The target is a DUF302 domain-containing protein from Rhodocyclales. The binding site combines two helical stretches, one near the N-terminus and one further along the chain, with the loops beside them, and it presents aromatic, polar and charged side chains. Nothing here was measured: the structures and outcomes alike are computed predictions.

The target sequence is: MAEILSGRWPFGDNAGAGSGRIAGENVEYLVESSKSFSEVVFDLTPVVQRLGFVVFHHEDLGESVRRHGGDYDEESAVFLIGNYPLLEALLSVAPVSCLALPTRLAVFTRDGATWIGCQRPTAQLGDLAGNAQVVRLAGEIEARLIQIIDEAR

The starting design, a 69-residue minibinder, is: SLEAIYQELLRQFNEVADQGERYNAERQAIRRRGAGTKEDKARIEEIVGIEMVLFNQKNFLISQIKLFQ

The binder meets the site with two helices. The first supplies Asp18 and Glu21, which pair with target Arg8, and Arg27 and Arg31, which pair with target Glu39. The second lies across target Trp9 and Phe42. Each candidate is made from the running best and compared with it, and edits always refer to binder positions.

The first candidate combines Phe13His, Met52Trp and Phe55Trp, and is predicted to improve binding greatly. In the second helix, Met52 touched only target Phe42, whereas Trp52 also covers Val41 and Thr45. Trp55 gives up target Trp9 but keeps Pro10 and Phe42 and reaches Phe11, Pro46 and Gln49, while binder Asn59 gains a hydrogen bond to Gln49. His13, in the first helix, rests on target Leu5 as phenylalanine did. The broad indole rings plausibly bury more nonpolar surface, although no edit is isolated. All three are carried forward.

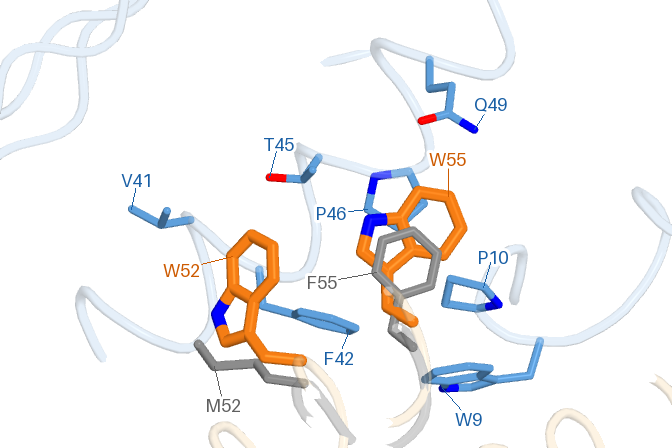
Phe55Trp and Met52Trp beside target Trp9, Val41, Phe42, Thr45 and Pro46, with old side chains in gray, new ones in orange and target residues in blue. Throughout, dashed lines are the polar contacts of just the one model drawn; the description keeps to bonds found in a majority of the models.

With His13Ile, Val48His and Leu54Phe, the next candidate ranks far worse. His48 adds hydrogen bonds to target Ser38, but Ile13 loses target Leu5 and Phe54 loses Trp9. Binder Asn24, Ile44 and Glu45 also shed contacts, suggesting that the new bonds do not repay a poorer overall fit.

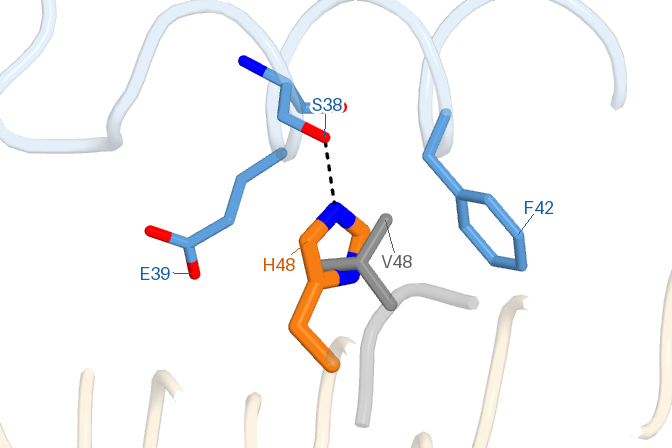
Val48His with target Ser38, Glu39 and Phe42.

Glu21Asp, Gln28Ser and Asn59Ile together are expected to hurt badly, and the binder can no longer be placed with confidence. Glu21 formed a salt bridge with target Arg8 and lay against Trp9, which the shorter aspartate may struggle to reach. Isoleucine cannot reproduce the hydrogen bond from Asn59 to target Gln49, while Gln28 had little contact to lose.

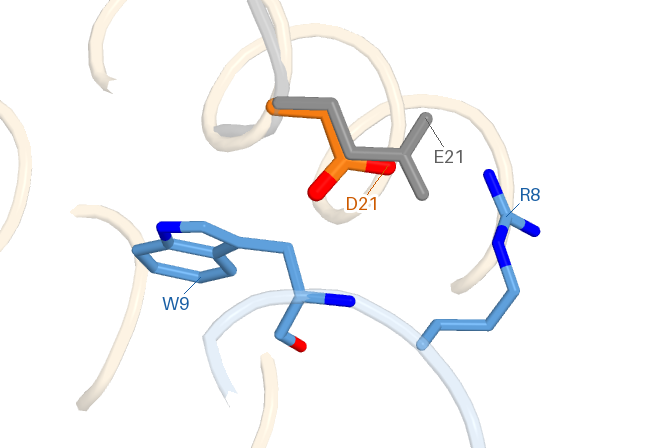
Glu21Asp, overlaid on the earlier pose, with target Arg8 and Trp9.

Trp55Tyr alone is predicted to be neutral. Tyrosine still covers target Pro10 and Phe42, exchanges Phe11 and Pro46 for Trp9 and Thr45, and hydrogen-bonds to Gln49 as binder Asn59 lets go. Either large, partly polar ring seems to suit this surface, and the running best retains tryptophan.

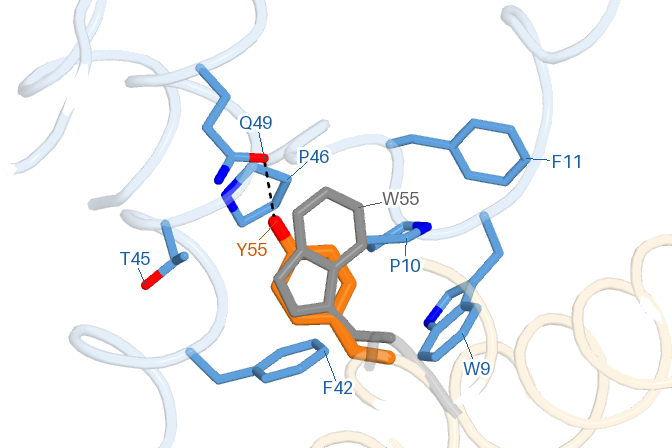
Trp55Tyr among target Trp9, Pro10, Phe42, Thr45 and Gln49.

The combination of Glu51Ser, Trp52Gly and Leu54Ile ranks worse. Ser51 keeps target Phe42 but loses the hydrogen bond and packing with Trp9, from which Ile54 also withdraws. Glycine leaves almost nothing where Trp52 lay, and it tends to destabilize helices. The binder shifts, losing first-helix contacts with target Leu5, Arg8 and Trp9.

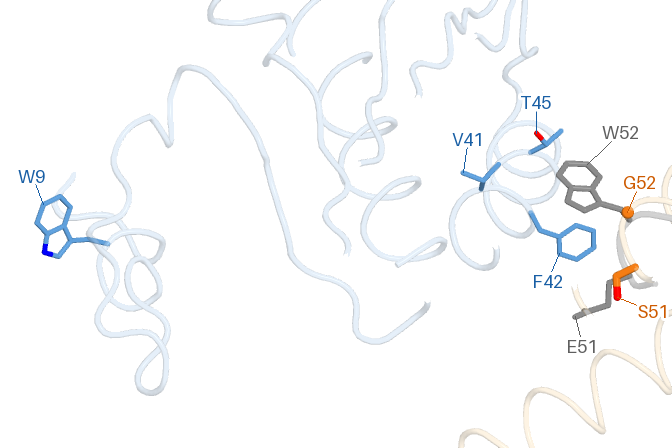
Glu51Ser and Trp52Gly with target Trp9, Val41, Phe42 and Thr45.

Arg27Ser, Trp55Leu and Lys58Asp are predicted to be strongly deleterious as a set, and yield no reliable complex. The edits remove the salt bridges from Arg27 to target Glu39 and Asp43, the broad ring at position 55, and the lysine that bonded to the backbone of target Trp9. Any of these losses could contribute.

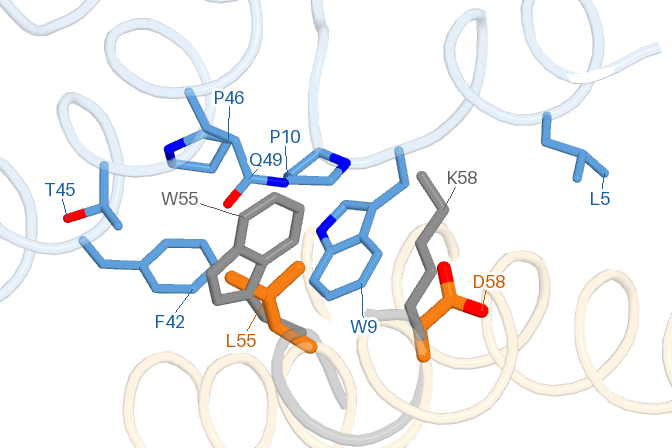
Trp55Leu and Lys58Asp, overlaid on the earlier pose, near target Trp9, Pro10 and Phe42.

The single edit Arg31Ile is predicted to impair binding severely, leaving the binder's placement uncertain. From the first helix, arginine bonded to the backbone of target Ser34, leaned on Lys35 and formed a salt bridge with Glu39. Isoleucine has neither its reach, its charge nor its hydrogen-bond donors, so this polar anchor appears important.

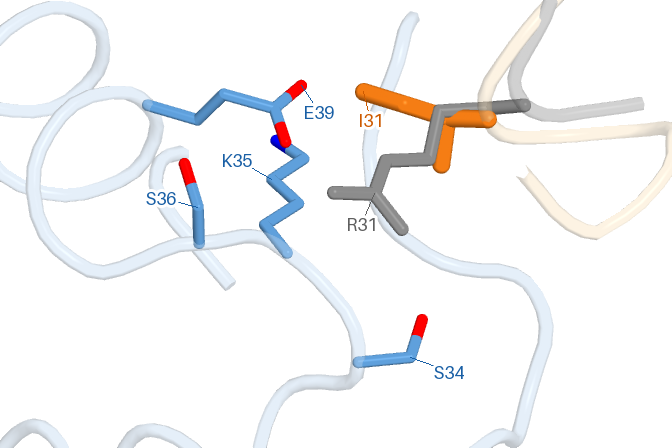
Arg31Ile, overlaid on the earlier pose, with target Ser34, Lys35 and Glu39.

Lys58Phe, also tested alone, is expected to help. Phenylalanine forfeits the hydrogen bond to the backbone of target Trp9 but still packs against that residue, and binder Trp55 gains target Thr45. Some contacts elsewhere lapse, including the bridge from binder Glu21 to target Arg8. An aromatic ring may simply suit Trp9 better than a flexible, charged chain does. Phe58 joins the running best.

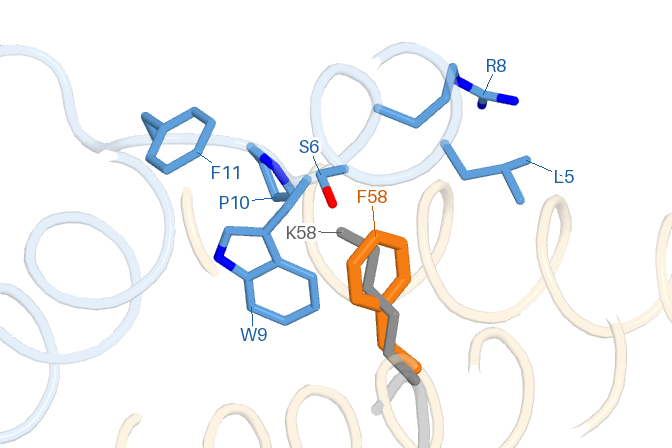
Lys58Phe beside target Leu5, Ser6, Arg8 and Trp9.

Leu10Asn leaves predicted binding essentially unchanged. Neither side chain maintains contact with the target from this first-helix position, which probably explains the indifference. Leu10 stays.

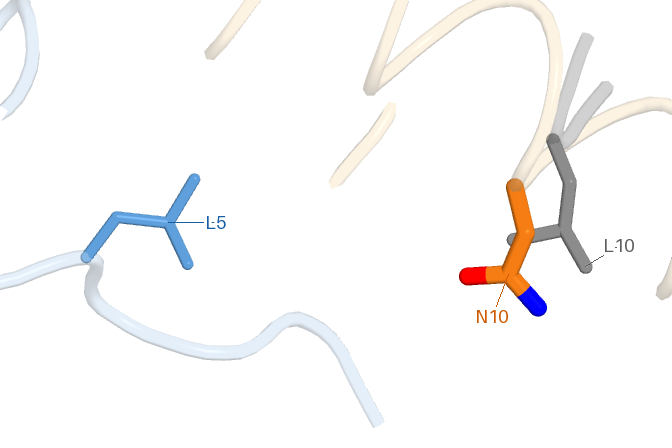
Leu10Asn with target Leu5.

A candidate carrying Asn14Glu, Asn24His and Glu51Met ranks better. Asn14 only grazed target Arg8, whereas Glu14 forms a salt bridge with it. Glu51 sat close to the like charge of target Asp43; methionine removes that likely repulsion and packs against both Trp9 and Phe42. Position 24 remains marginal. Binder Glu21 also regains its bridge, and His13 bonds to the backbone of target Leu5. The credit cannot be divided, and all three edits pass into the running best.

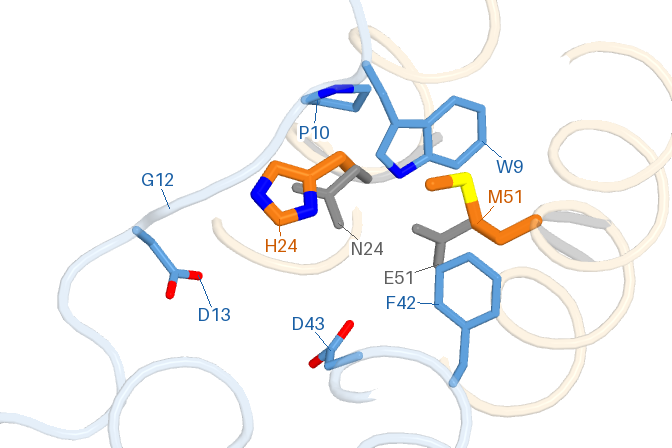
Glu51Met and Asn24His near target Trp9, Pro10, Phe42 and Asp43.

His13Arg ranks about level with the running best and is not kept. Arginine abandons target Leu5 and Arg8 for Ile4, while binder Phe58 picks up Leu5 and other nearby contacts lapse. The target's N-terminal helix seems to accept more than one arrangement.

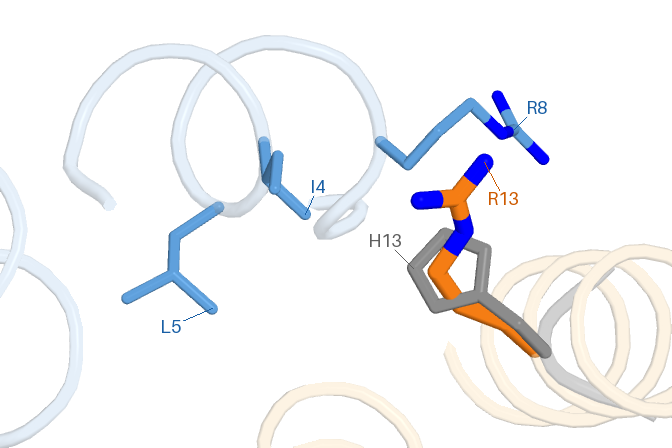
His13Arg with target Ile4, Leu5 and Arg8.

Together, Arg22Lys, Trp52Ser and Phe58Tyr are expected to hurt considerably. Position 22 makes no lasting contact in either form, and Tyr58 gains hydrogen bonds to the target backbone at Leu5, Arg8 and Trp9. Ser52, however, retains only target Phe42, while binder Trp55 loses that residue and Asn59 loses target Gln49. The smaller side chain at 52 is a plausible cause.

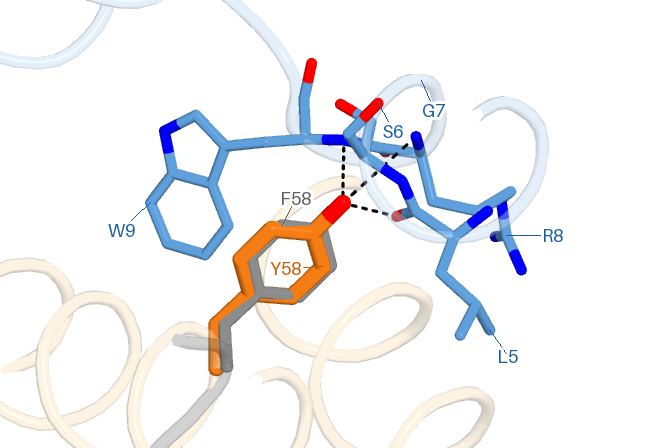
Phe58Tyr beside target Leu5, Arg8 and Trp9.

Trp52Arg, Trp55Phe and Ile62Val produce a candidate that ranks far worse. Phe55 touches the same target residues as tryptophan did, but Arg52 loses Val41 and Thr45, and the shorter Val62 releases Ser6 and scarcely reaches Leu5. Arginine is long, yet probably a poor substitute for a flat ring on this largely nonpolar patch.

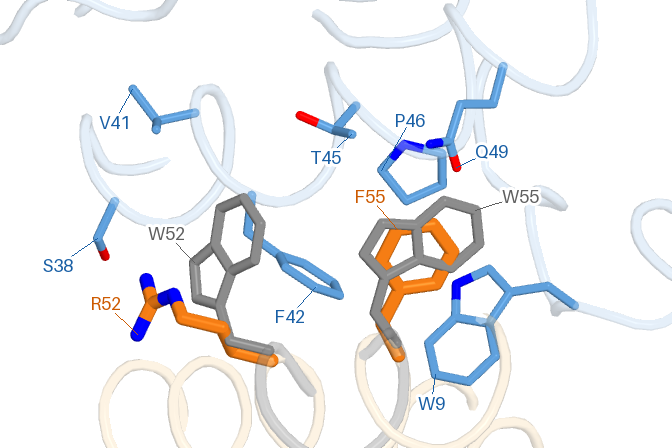
Trp55Phe and Trp52Arg with target Trp9, Val41, Phe42 and Thr45.

Ala17Ser, Trp52Arg and Trp55Tyr are predicted to impair binding sharply. Arg52 again holds only target Phe42, and Tyr55 trades packing on Thr45 for a hydrogen bond to Gln49. Ser17 leaves target Arg8, as do binder Glu14 and Asp18. Tyrosine at 55 was tolerated in an earlier background, so suspicion falls mainly on the other two edits.

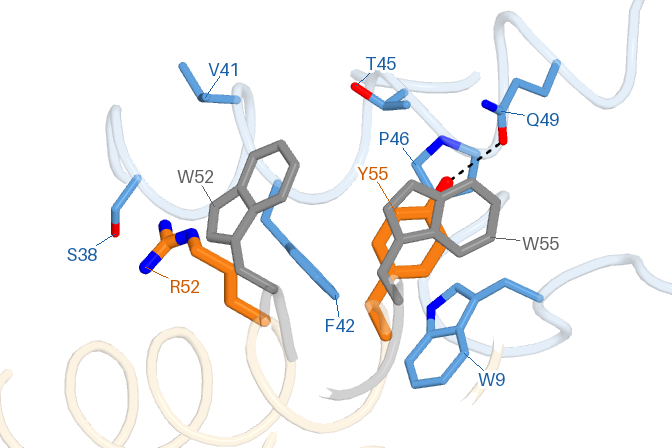
Trp55Tyr and Trp52Arg with target Val41, Phe42, Thr45 and Gln49.

The set His13Leu, Asp18Glu and Lys66Glu is predicted to be neutral and is not adopted. Leu13 packs against target Ile4 and Leu5 without the histidine's hydrogen bond, and Glu66 loses target Ala2. The salt bridges from binder positions 14, 18 and 21 to target Arg8 all disappear. New packing by binder Ala17 and Phe58 on target Ile4 may compensate.

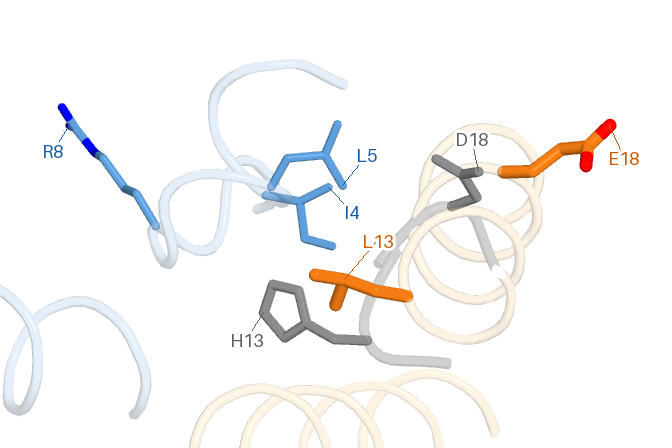
His13Leu and Asp18Glu with target Ile4, Leu5 and Arg8.

His13Phe, Arg27Asn and Asn59Thr are expected to be very deleterious, and no dependable pose emerges. Phe13 was compatible with the starting complex, which points toward the other edits. Uncharged Asn27 cannot form salt bridges with target Glu39 and Asp43, and Thr59 may be too short to reach target Gln49.

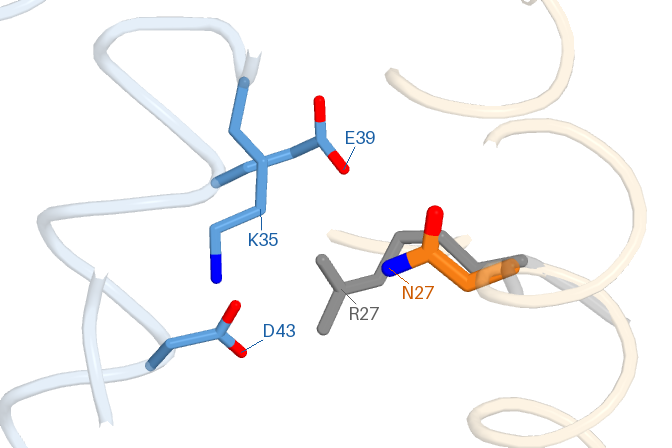
Arg27Asn, overlaid on the earlier pose, with target Lys35, Glu39 and Asp43.

The best design overall carries Phe13His, Asn14Glu, Asn24His, Glu51Met, Met52Trp, Phe55Trp and Lys58Phe. It ranks far better than the start, and its interface is predicted with confidence.

Its sequence is: SLEAIYQELLRQHEEVADQGERYHAERQAIRRRGAGTKEDKARIEEIVGIMWVLWNQFNFLISQIKLFQ

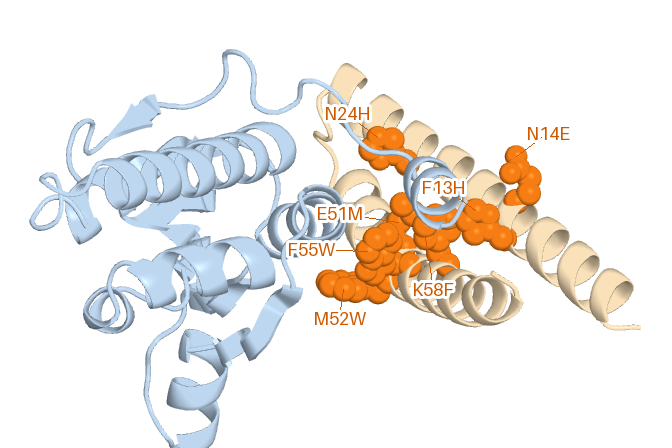
The final complex, with the target in pale blue, the binder in pale orange and the side chains that differ from the start as orange spheres.

The predictions favor a binder whose second helix covers the target's Trp9 and the surface around Phe42 with large, mostly nonpolar side chains: methionine at 51, tryptophan at 52, tryptophan or tyrosine at 55 and phenylalanine at 58. In the first helix they favor arginines at 31 and 27, facing the target's acidic Glu39 and Asp43. Only Lys58Phe and Arg31Ile show a gain or loss from a single edit, so the other preferences are less certain. Acidic residues around target Arg8 fit well but appear replaceable by packing, and binder positions 10 and 13 allow some variety.

The changes to avoid are removing either arginine, putting a small or charged residue at 52, and probably giving up Asn59, which bonds to target Gln49. Added hydrogen bonds are not predicted to rescue a design that loses its packing on this site.